# Side-chain swaps in a nanobody against a bacterial CARD domain protein

The starting design is a 118-residue nanobody modelled against a CARD domain-containing protein from unclassified Gammaproteobacteria. Every structure here is a prediction, and every verdict on binding is computed from those structures, not measured.

Target sequence: MLMKLIRGGKRTASINEQDWRFVQQGLNQCLASGFITEAERRRIMKYLETNERVEVAVRSLMTGSRSVNSFILSLLQAADDSQLRNDS

Starting nanobody: QVQLVESGGGLVQAGGSLRLSCAASGSTITDYTIGWYRQAPGKERELVAAIDGGDGTIYYADSVKGRFTISRDNAKNTVYLQMNSLKPEDTAVYYCAAEDNFTFTAYWGQGTQVTVSS

This is the structural model for those sequences.
């Protein structure tokens, strides 16, 4: 089952519902433990909500990660790399 | 349970280098993700760099990318942060923290001061 991400009334991308839940659970857990701050979580969420290929990106990082922590680090790096181009 | 001791902080001129160490005891770092955080007075703590002790995944904040290098020595159970081309805005207390990859329990070092003078 694919989830469609909609932002500002515009259809942006689709992602598997189970994968989306895994991402949200991982973010919430890392935020609760203090591993990431709310600001870092927001940067990850912006990246996920605006990535045209979000399903591919999430799947690639999930496959390459051996822990939730390493997965969240990979997401944060991807988000920061994307936002550096946008903010500079 | 893991215990962390930071060392290597100090006063350095802009453009200089420092190497921070985070020595772990009580558990092997391979089960943890170790991060270096910094907090300057009046600012929110920020993640500077991190390394997963198991799979080697590395993160660098944009503000330090290309200048800082995180690494590990599993035999010494220690994580390092090599800080090059230091700037006054790098001035902060630097903390290492280890988060258990399975339980998500976090352990924090006491912090080490880094001061970069212009």
């Amino acid at each position: 089952m694919l989830m469609k991400l909609i932002r500002g009334g515009k259809r942006t991308a689709s992602i598997n519902e189970q994968d989306w839940r895994f991402v949200q659970q991982g973010l919430n857990q890392c935020l609760a433990s203090g591993f990431i701050t709310e600001a870092e979580r927001r940067r990850i969420m912006k990246y996920l909500e605006t990535n045209e290929r979000v399903e591919v990106a999430v799947r690639s990082l999930m496959t390459g990660s051996r822990s939730v922590n390493s997965f969240i680090l990979s997401l944060l790096q991807a988000a920061d790399d994307s936002q550096l181009r946008n903010d500079s | 349970q893991v215990q962390l001791v930071e060392s290597g902080g100090g006063l350095v001129q802009a453009g200089g280098s420092l190497r921070l160490s985070c020595a772990a005891s009580g558990s092997t770092i391979t089960d943890y993700t170790i991060g270096w955080y910094r907090q300057a007075p009046g600012k929110e703590r920020e993640l500077v760099a991190a390394i997963d002790g198991g799979d080697g995944t590395i993160y660098y904040a944009d503000s330090v990318k290309g200048r800082f290098t995180i690494s590990r020595d599993n035999a010494k159970n220690t994580v390092y942060l090599q800080m090059n081309s230091l700037k006054p805005e790098d001035t902060a207390v630097y903390y290492c923290a280890a988060e258990d990859n399975f339980t998500f329990t976090a352990y924090w070092g006491q912090g080490t001061q880094v001061t970069v003078s212009s």

Numbering is sequential along each chain, with no antibody scheme applied. The nanobody's CDR2 lies along the target helix that carries Ser70, Leu73, Gln77 and Asp80. CDR3 reaches target Gln29, Ser33, Phe35 and Asn69. In the framework, Tyr37 and Arg45 hydrogen-bond to the backbone of target Phe35 and Gly34, and Lys65 forms a salt bridge with target Asp81.

Each candidate is built from the working design, the best so far, and compared with it. All swaps are in the nanobody.

## 1. Thr57→Glu

Thr57 in CDR2 rests against target Ser70. Glutamate here is expected to reduce affinity sharply, and the swap is dropped. The complex can no longer be modelled with confidence. A longer, charged side chain may be hard to accommodate against the helix.

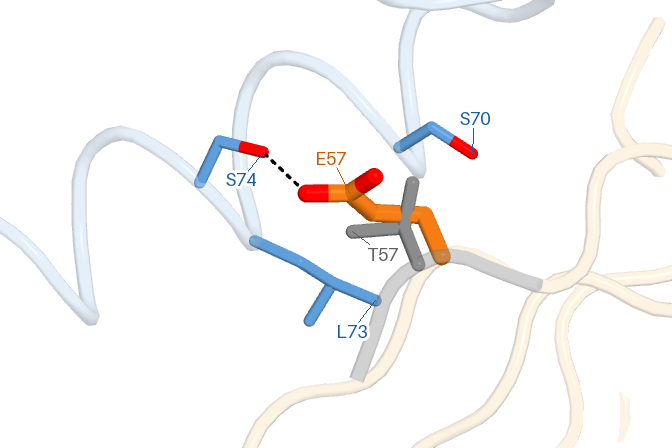
Thr57→Glu beside target Ser70, Leu73 and Ser74, with the old side chain gray, the new one orange and the target's residues blue. These views use one predicted model apiece and draw its polar contacts as dashes; the description keeps to bonds found in a majority of the models.

## 2. Asp52→Lys, Glu99→Ile, Asn101→Ser

Asp52 in CDR2 hydrogen-bonds to target Ser67 and touches Ser70. In CDR3, Glu99 bonds to target Ser33 and lies against Phe35 and Asn69, while Asn101 touches target Ser67 and bonds to Asn69. The predicted effect is strongly negative, so none of the swaps is kept. No reliable binding position emerges. The charge reversal at 52 is a suspect, but this candidate cannot separate the swaps.

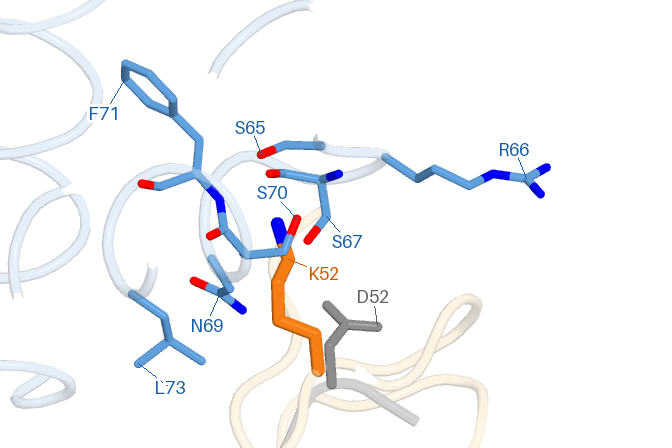
Asp52→Lys laid onto the working design's pose, near target Arg66, Ser67, Asn69 and Ser70.

## 3. Asp52→Arg

Asp52, with its bond to target Ser67 and contact with Ser70, now changes alone. A large loss of affinity is expected, and aspartate stays. The variant's placement is uncertain. Arginine probably crowds a site suited to a short hydrogen-bond acceptor, and it brings positive charge near target Arg66.

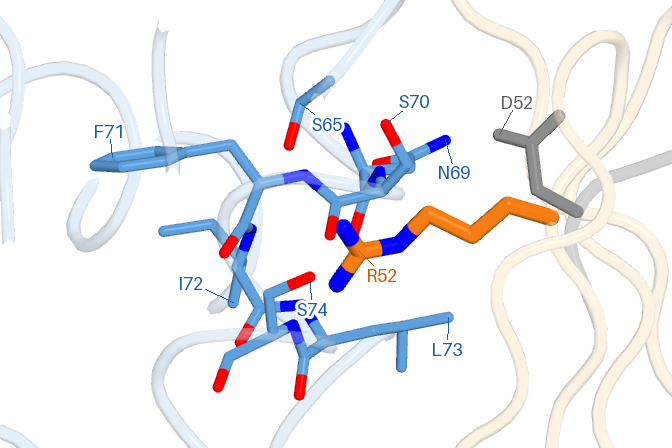
Asp52→Arg laid onto the working design's pose, near target Ser65, Asn69, Ser70 and Leu73.

## 4. Thr57→Val

This swap replaces the hydroxyl of Thr57, which leans on target Ser70, with a methyl group. The predicted effect is neutral, and the working design keeps threonine. Valine makes the same contact, suggesting that compact shape matters more here than the hydroxyl.

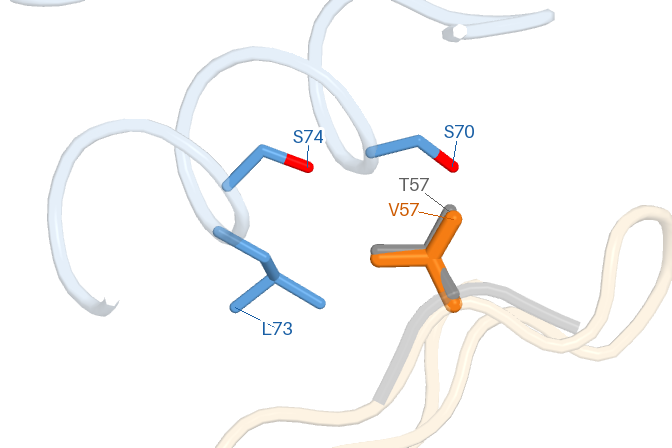
Thr57→Val with target Ser70, Leu73 and Ser74.

## 5. Tyr59→Phe, Asp100→Ile, Phe104→Asn

Tyr59 in CDR2 lies across target Leu73, Leu76 and Gln77 and hydrogen-bonds to Asp80. In CDR3, Asp100 grazes target Asn69, and Phe104 covers target Gln29, Val68 and Asn69. Together the swaps are expected to reduce affinity greatly, and they are discarded. The model gives no dependable arrangement. Phenylalanine lacks the hydroxyl that bonds to Asp80, though either CDR3 change could matter as much.

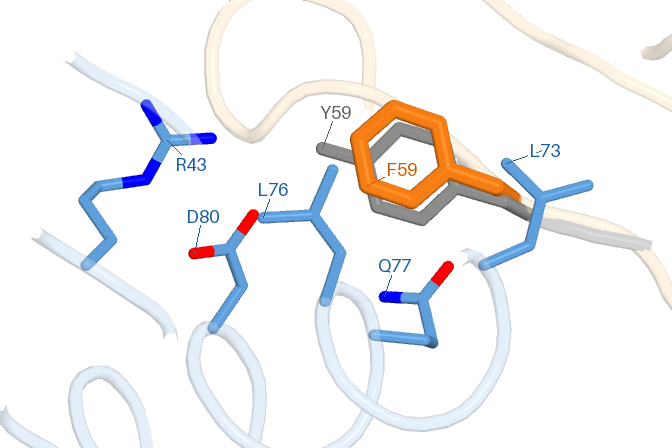
Tyr59→Phe with target Arg43, Leu73, Leu76, Gln77 and Asp80.

## 6. Ala50→Asn

Ala50 in CDR2 sets its methyl group against target Leu73. With asparagine, the predicted effect is severely negative, so alanine remains. The docking becomes uncertain, plausibly because a larger, polar amide fits poorly against a leucine that offers it no hydrogen-bond partner.

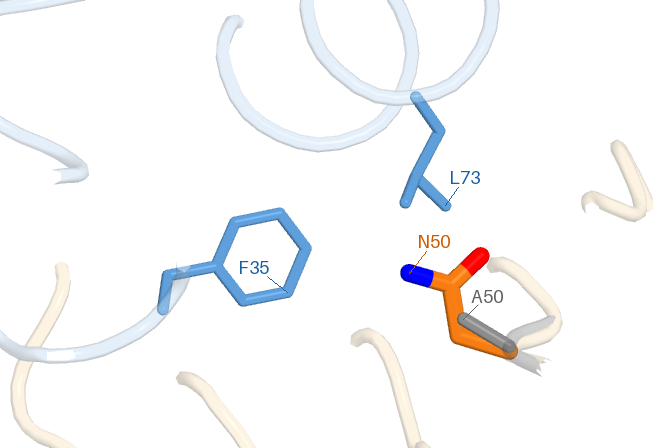
Ala50→Asn laid onto the working design's pose, beside target Phe35 and Leu73.

## 7. Asn101→Thr

Asn101 in CDR3 contacts target Ser67 and hydrogen-bonds to Asn69. Threonine is expected to enhance affinity, and this candidate becomes the working design. Thr101 nestles against both residues without the bond, while nanobody Glu99 gains a bond to Asn69. The shorter side chain may let its neighbour reach that amide.

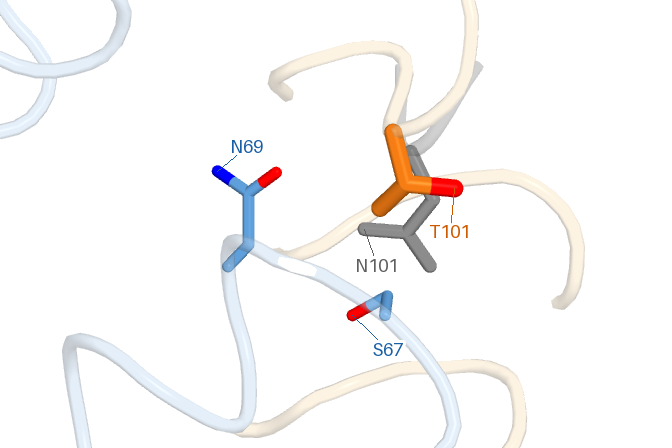
Asn101→Thr with target Ser67 and Asn69.

## 8. Phe104→Ser

The ring of Phe104 rests on target Gln29 and Val68. The predicted effect of serine is strongly negative, and the swap is set aside. Ser104 hydrogen-bonds to Gln29, and target Asn69 trades its bond with nanobody Glu99 for one with nanobody Thr33. With these neighbours, the new bond apparently does not make up for the ring's lost packing.

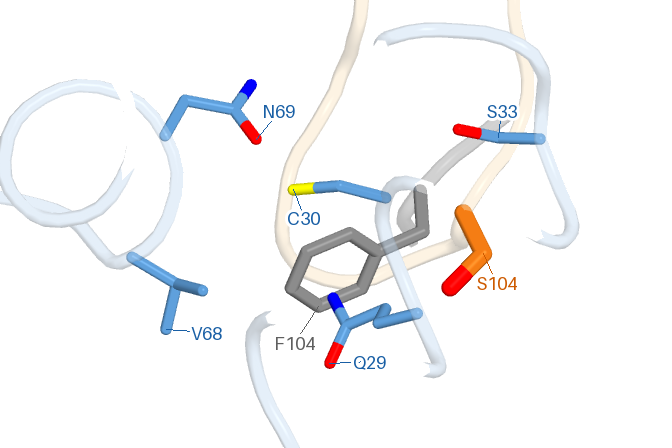
Phe104→Ser with target Gln29, Cys30, Ser33, Val68 and Asn69.

## 9. Glu99→Ile, Phe102→Asp, Phe104→Ser

All of these sit in CDR3. Glu99 bonds to target Ser33 and Asn69 and touches Phe35, Phe102 has no consistent target contact, and Phe104 lies on target Gln29 and Val68. The predicted effect is positive, and the whole set enters the working design.

Ile99 sits against Phe35, Ser104 touches and bonds to Gln29, and Asp102 stays clear of the target. Nanobody Thr33 gains a bond to Asn69, while Asp52 loses its bond to target Ser67 and Thr101 eases away from Asn69. Since Ser104 alone fared badly, its value evidently depends on one or both companions. A hydrophobic side chain may suit Phe35 better than glutamate, but no candidate isolates that swap.

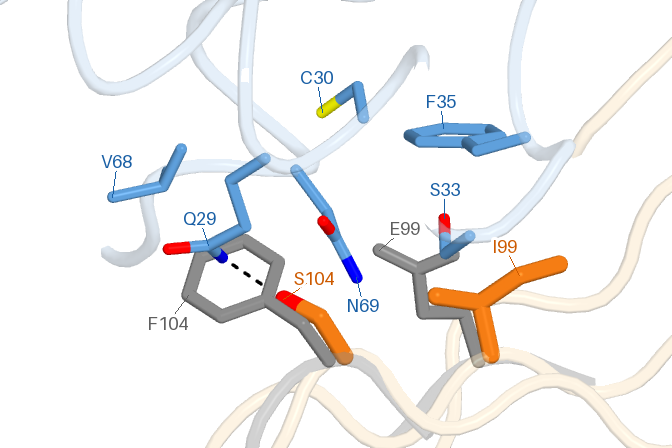
Phe104→Ser and Glu99→Ile with target Gln29, Ser33, Phe35 and Asn69.

## 10. Thr33→Ala, Tyr59→His, Ala106→Asn

Thr33 in CDR1 touches target Phe35 and bonds to Asn69. Tyr59 spans target Leu73, Leu76 and Gln77, bonding to Arg43 and Asp80, and Ala106 in CDR3 meets target Ser33. This combination is expected to reduce affinity drastically and is not retained. No trustworthy complex is obtained. Alanine cannot make threonine's side-chain bond and histidine has less reach than tyrosine, so several causes are possible.

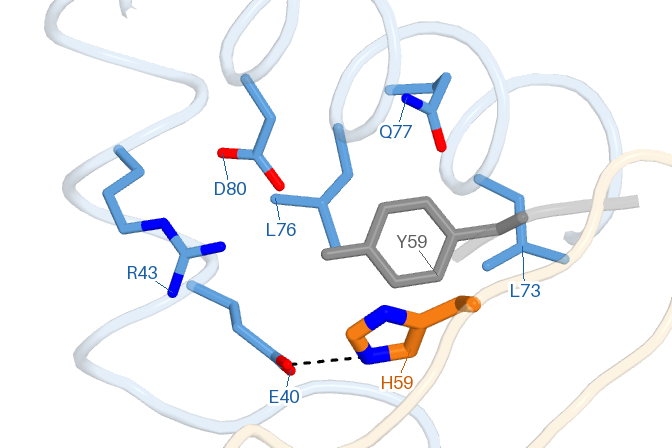
Tyr59→His with target Arg43, Leu73, Leu76, Gln77 and Asp80.

## 11. Ala106→Pro

Ala106, late in CDR3, contacts target Ser33. Proline is expected to enhance affinity and joins the working design. Its ring reaches both Ser33 and Gly34. Nanobody Glu44 now meets target Thr37, the Asp102 backbone bonds to target Gln29, and Ser104 shifts its packing from Gln29 to target Cys30. Nanobody Thr33 and Tyr37 lose their packing against target Phe35. Proline restricts the backbone, which may hold CDR3 in a better-fitting shape.

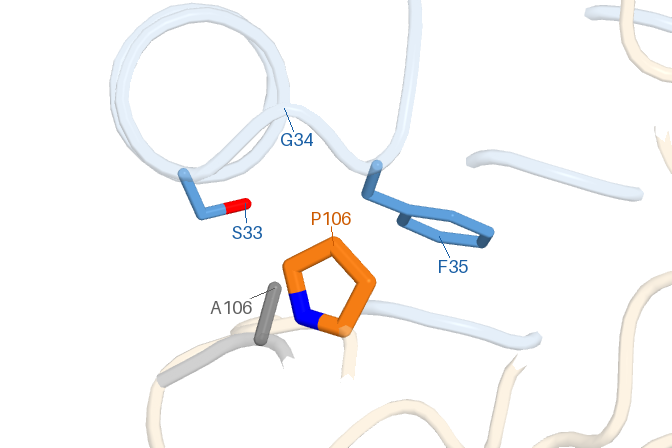
Ala106→Pro with target Ser33, Gly34 and Phe35.

## 12. Ile99→Leu

Ile99 presses against target Phe35. For its isomer leucine, the predicted effect is strongly negative, so isoleucine stays. Leu99 still meets Phe35 and Asp52 regains its bond to target Ser67, but Tyr59 loses its bond to target Arg43 and Pro106 leaves target Gly34. These shifts hardly explain so large a drop. Isoleucine's branching next to the backbone may help shape the loop.

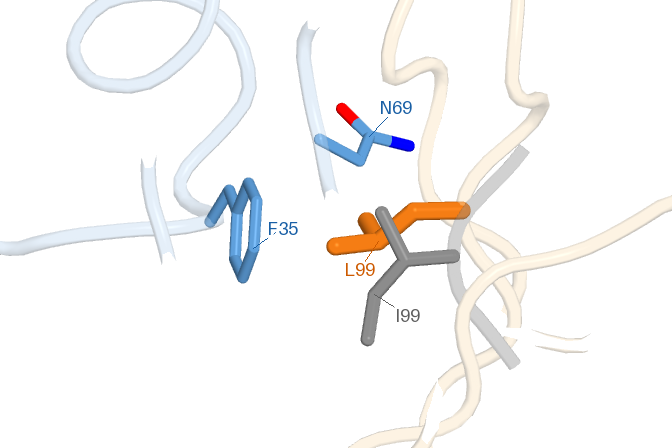
Ile99→Leu with target Phe35 and Asn69.

## 13. Thr57→Ile, Tyr59→Ile, Ser104→Ile

Thr57 touches target Ser70, and Tyr59 lies along the same helix, bonding to target Arg43 and Asp80. Ser104 bonds to target Gln29 and Asn69, contacts Cys30 and Phe35, and makes a backbone bond to Ser33. The isoleucines are expected to reduce affinity steeply and are rejected. The model cannot place this variant reliably. Losing the hydroxyls at 59 and 104 is a plausible cause, though untested separately.

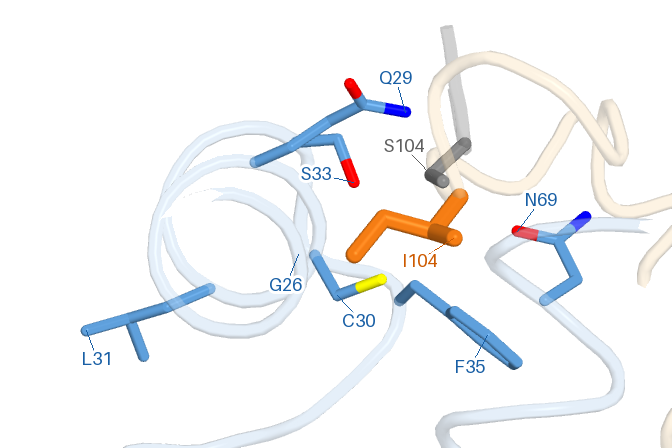
Ser104→Ile laid onto the working design's pose, among target Gln29, Cys30, Ser33, Phe35 and Asn69.

## 14. Asp52→Asn, Thr57→Ser, Thr101→Asp

Asp52 and Thr57 both rest on target Ser70, while Thr101 only brushes target Ser67 and Asn69. The predicted effect is negative, leaving the working design unchanged. Asn52 bonds to Ser70, and Asp101 touches Ser67 and bonds to Asn69. However, Ser57 nearly loses Ser70, and Pro106 slips off target Gly34. The added hydrogen bonds may not repay the looser packing.

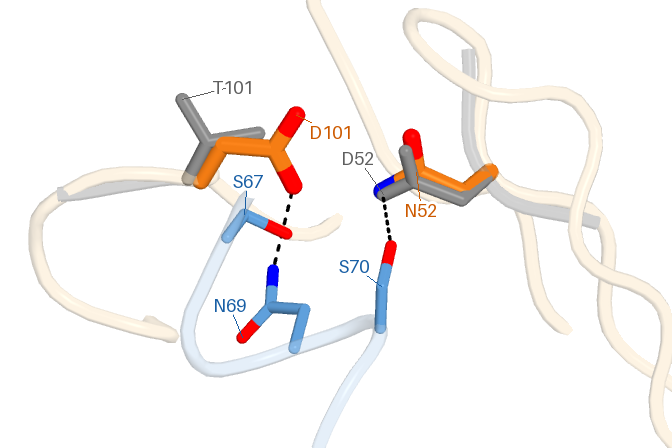
Asp52→Asn and Thr101→Asp with target Ser67, Asn69 and Ser70.

## 15. Ile99→Leu, Asp100→Ser, Ser104→Tyr

Ile99 contacts target Phe35, the Asp100 backbone bonds to target Asn69, and Ser104 sits among target Gln29, Cys30, Ser33, Phe35 and Asn69. Affinity is expected to fall substantially, and the swaps are not adopted.

Leu99 reaches Asn69 as well as Phe35, and Ser100 keeps the backbone bond. Tyr104 bonds to Gln29 and lies against target Val68, giving up serine's other contacts. Nanobody Thr33 and Tyr37 return to Phe35, but Thr57, Asp102 and Pro106 lose contacts. Leu99 was costly alone, so tyrosine's share is unclear.

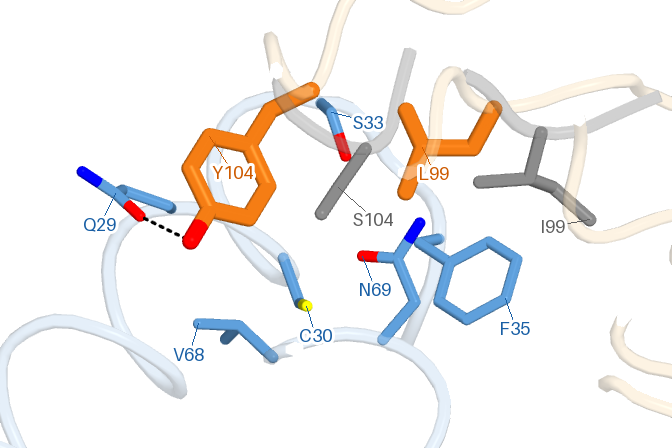
Ser104→Tyr and Ile99→Leu with target Gln29, Phe35, Val68 and Asn69.

## 16. Asp52→Asn, Ile99→Leu, Asp100→Ser

Asp52 meets target Ser70, Ile99 meets target Phe35, and Asp100 bonds through its backbone to target Asn69. The predicted effect is heavily negative, and the working design stands. Asn52 bonds to Ser70 and Leu99 holds Phe35, rejoined by nanobody Thr33 and Tyr37. Ser100 only skims Asn69, and both Asp102 and Ser104 lose their bonds to target Gln29. CDR3 appears to loosen, and Leu99 may again contribute.

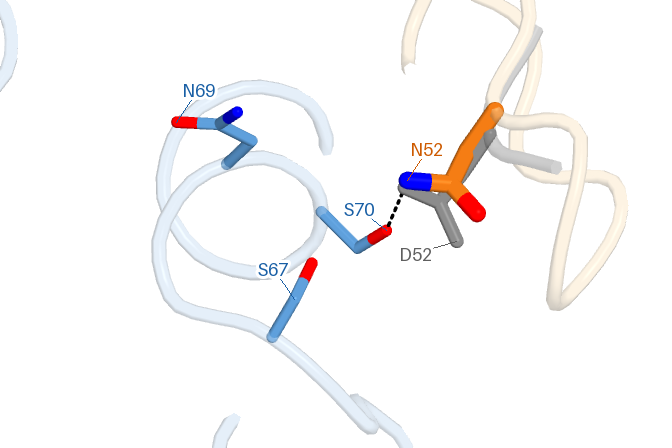
Asp52→Asn with target Ser67, Asn69 and Ser70.

## 17. Ala50→Ile, Thr57→Trp, Thr105→His

Ala50 touches target Leu73, Thr57 touches target Ser70, and Thr105 in CDR3 makes glancing contact with target Ser33. These larger side chains are expected to reduce affinity by a wide margin, and none is carried forward. The predicted complex is unreliable. Crowding between CDR2 and the helix is a reasonable guess, though no swap is isolated.

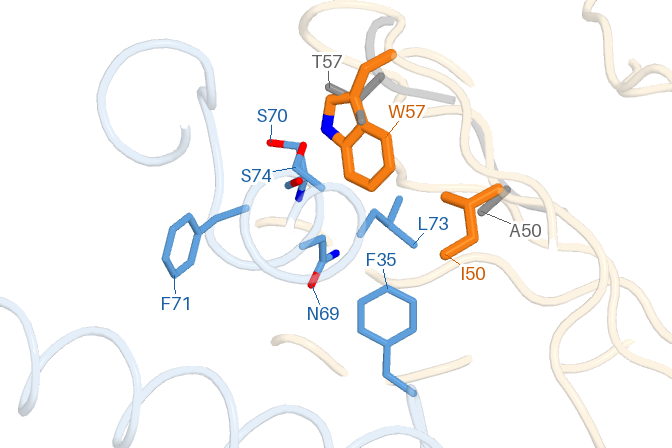
Thr57→Trp and Ala50→Ile laid onto the working design's pose, near target Phe35, Ser70, Leu73 and Ser74.

## What the predictions favor

Candidate 11 is the best overall, with a confidently modelled interface and predicted binding far better than the start. It carries Glu99→Ile, Asn101→Thr, Phe102→Asp, Phe104→Ser and Ala106→Pro, all in CDR3.

Final nanobody: QVQLVESGGGLVQAGGSLRLSCAASGSTITDYTIGWYRQAPGKERELVAAIDGGDGTIYYADSVKGRFTISRDNAKNTVYLQMNSLKPEDTAVYYCAAIDTDTSTPYWGQGTQVTVSS

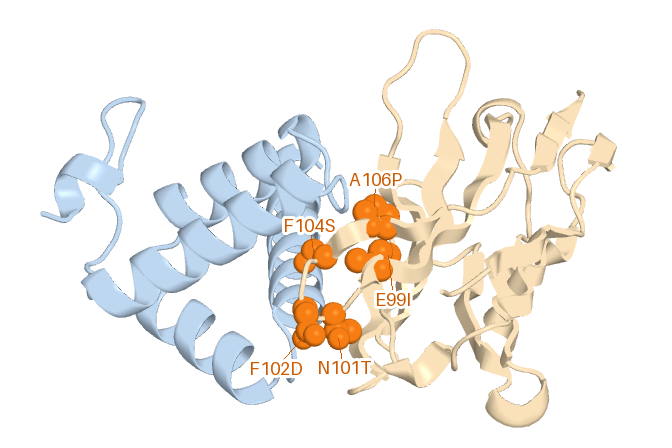
The final complex, with the target pale blue, the nanobody pale orange and the side chains that differ from the start as orange spheres.

Along the target's Ser70–Asp80 helix, the predictions favor the original CDR2: small Ala50 against Leu73, short Asp52, and compact threonine or valine at 57. Tyr59 offers a ring to target Leu73 and Leu76 and a hydroxyl to Arg43 and Asp80, although it was only ever changed alongside other swaps. The framework bonds to target Gly34, Phe35 and Asp81 persist in the final design.

Around target Gln29, Phe35 and Asn69, the models prefer a closely fitted CDR3: isoleucine at 99 against Phe35, threonine at 101 and proline at 106 over Ser33 and Gly34. Serine at 104 bonds to Gln29 and Asn69, but is favored only in the company of Ile99 and Asp102. Thr33 in CDR1 supplies a further bond to Asn69.

The predictions argue against asparagine at 50, long positive side chains at 52, glutamate at 57 and leucine at 99. They also caution against judging a swap by a new hydrogen bond alone, since several candidates gain one and still lose predicted affinity.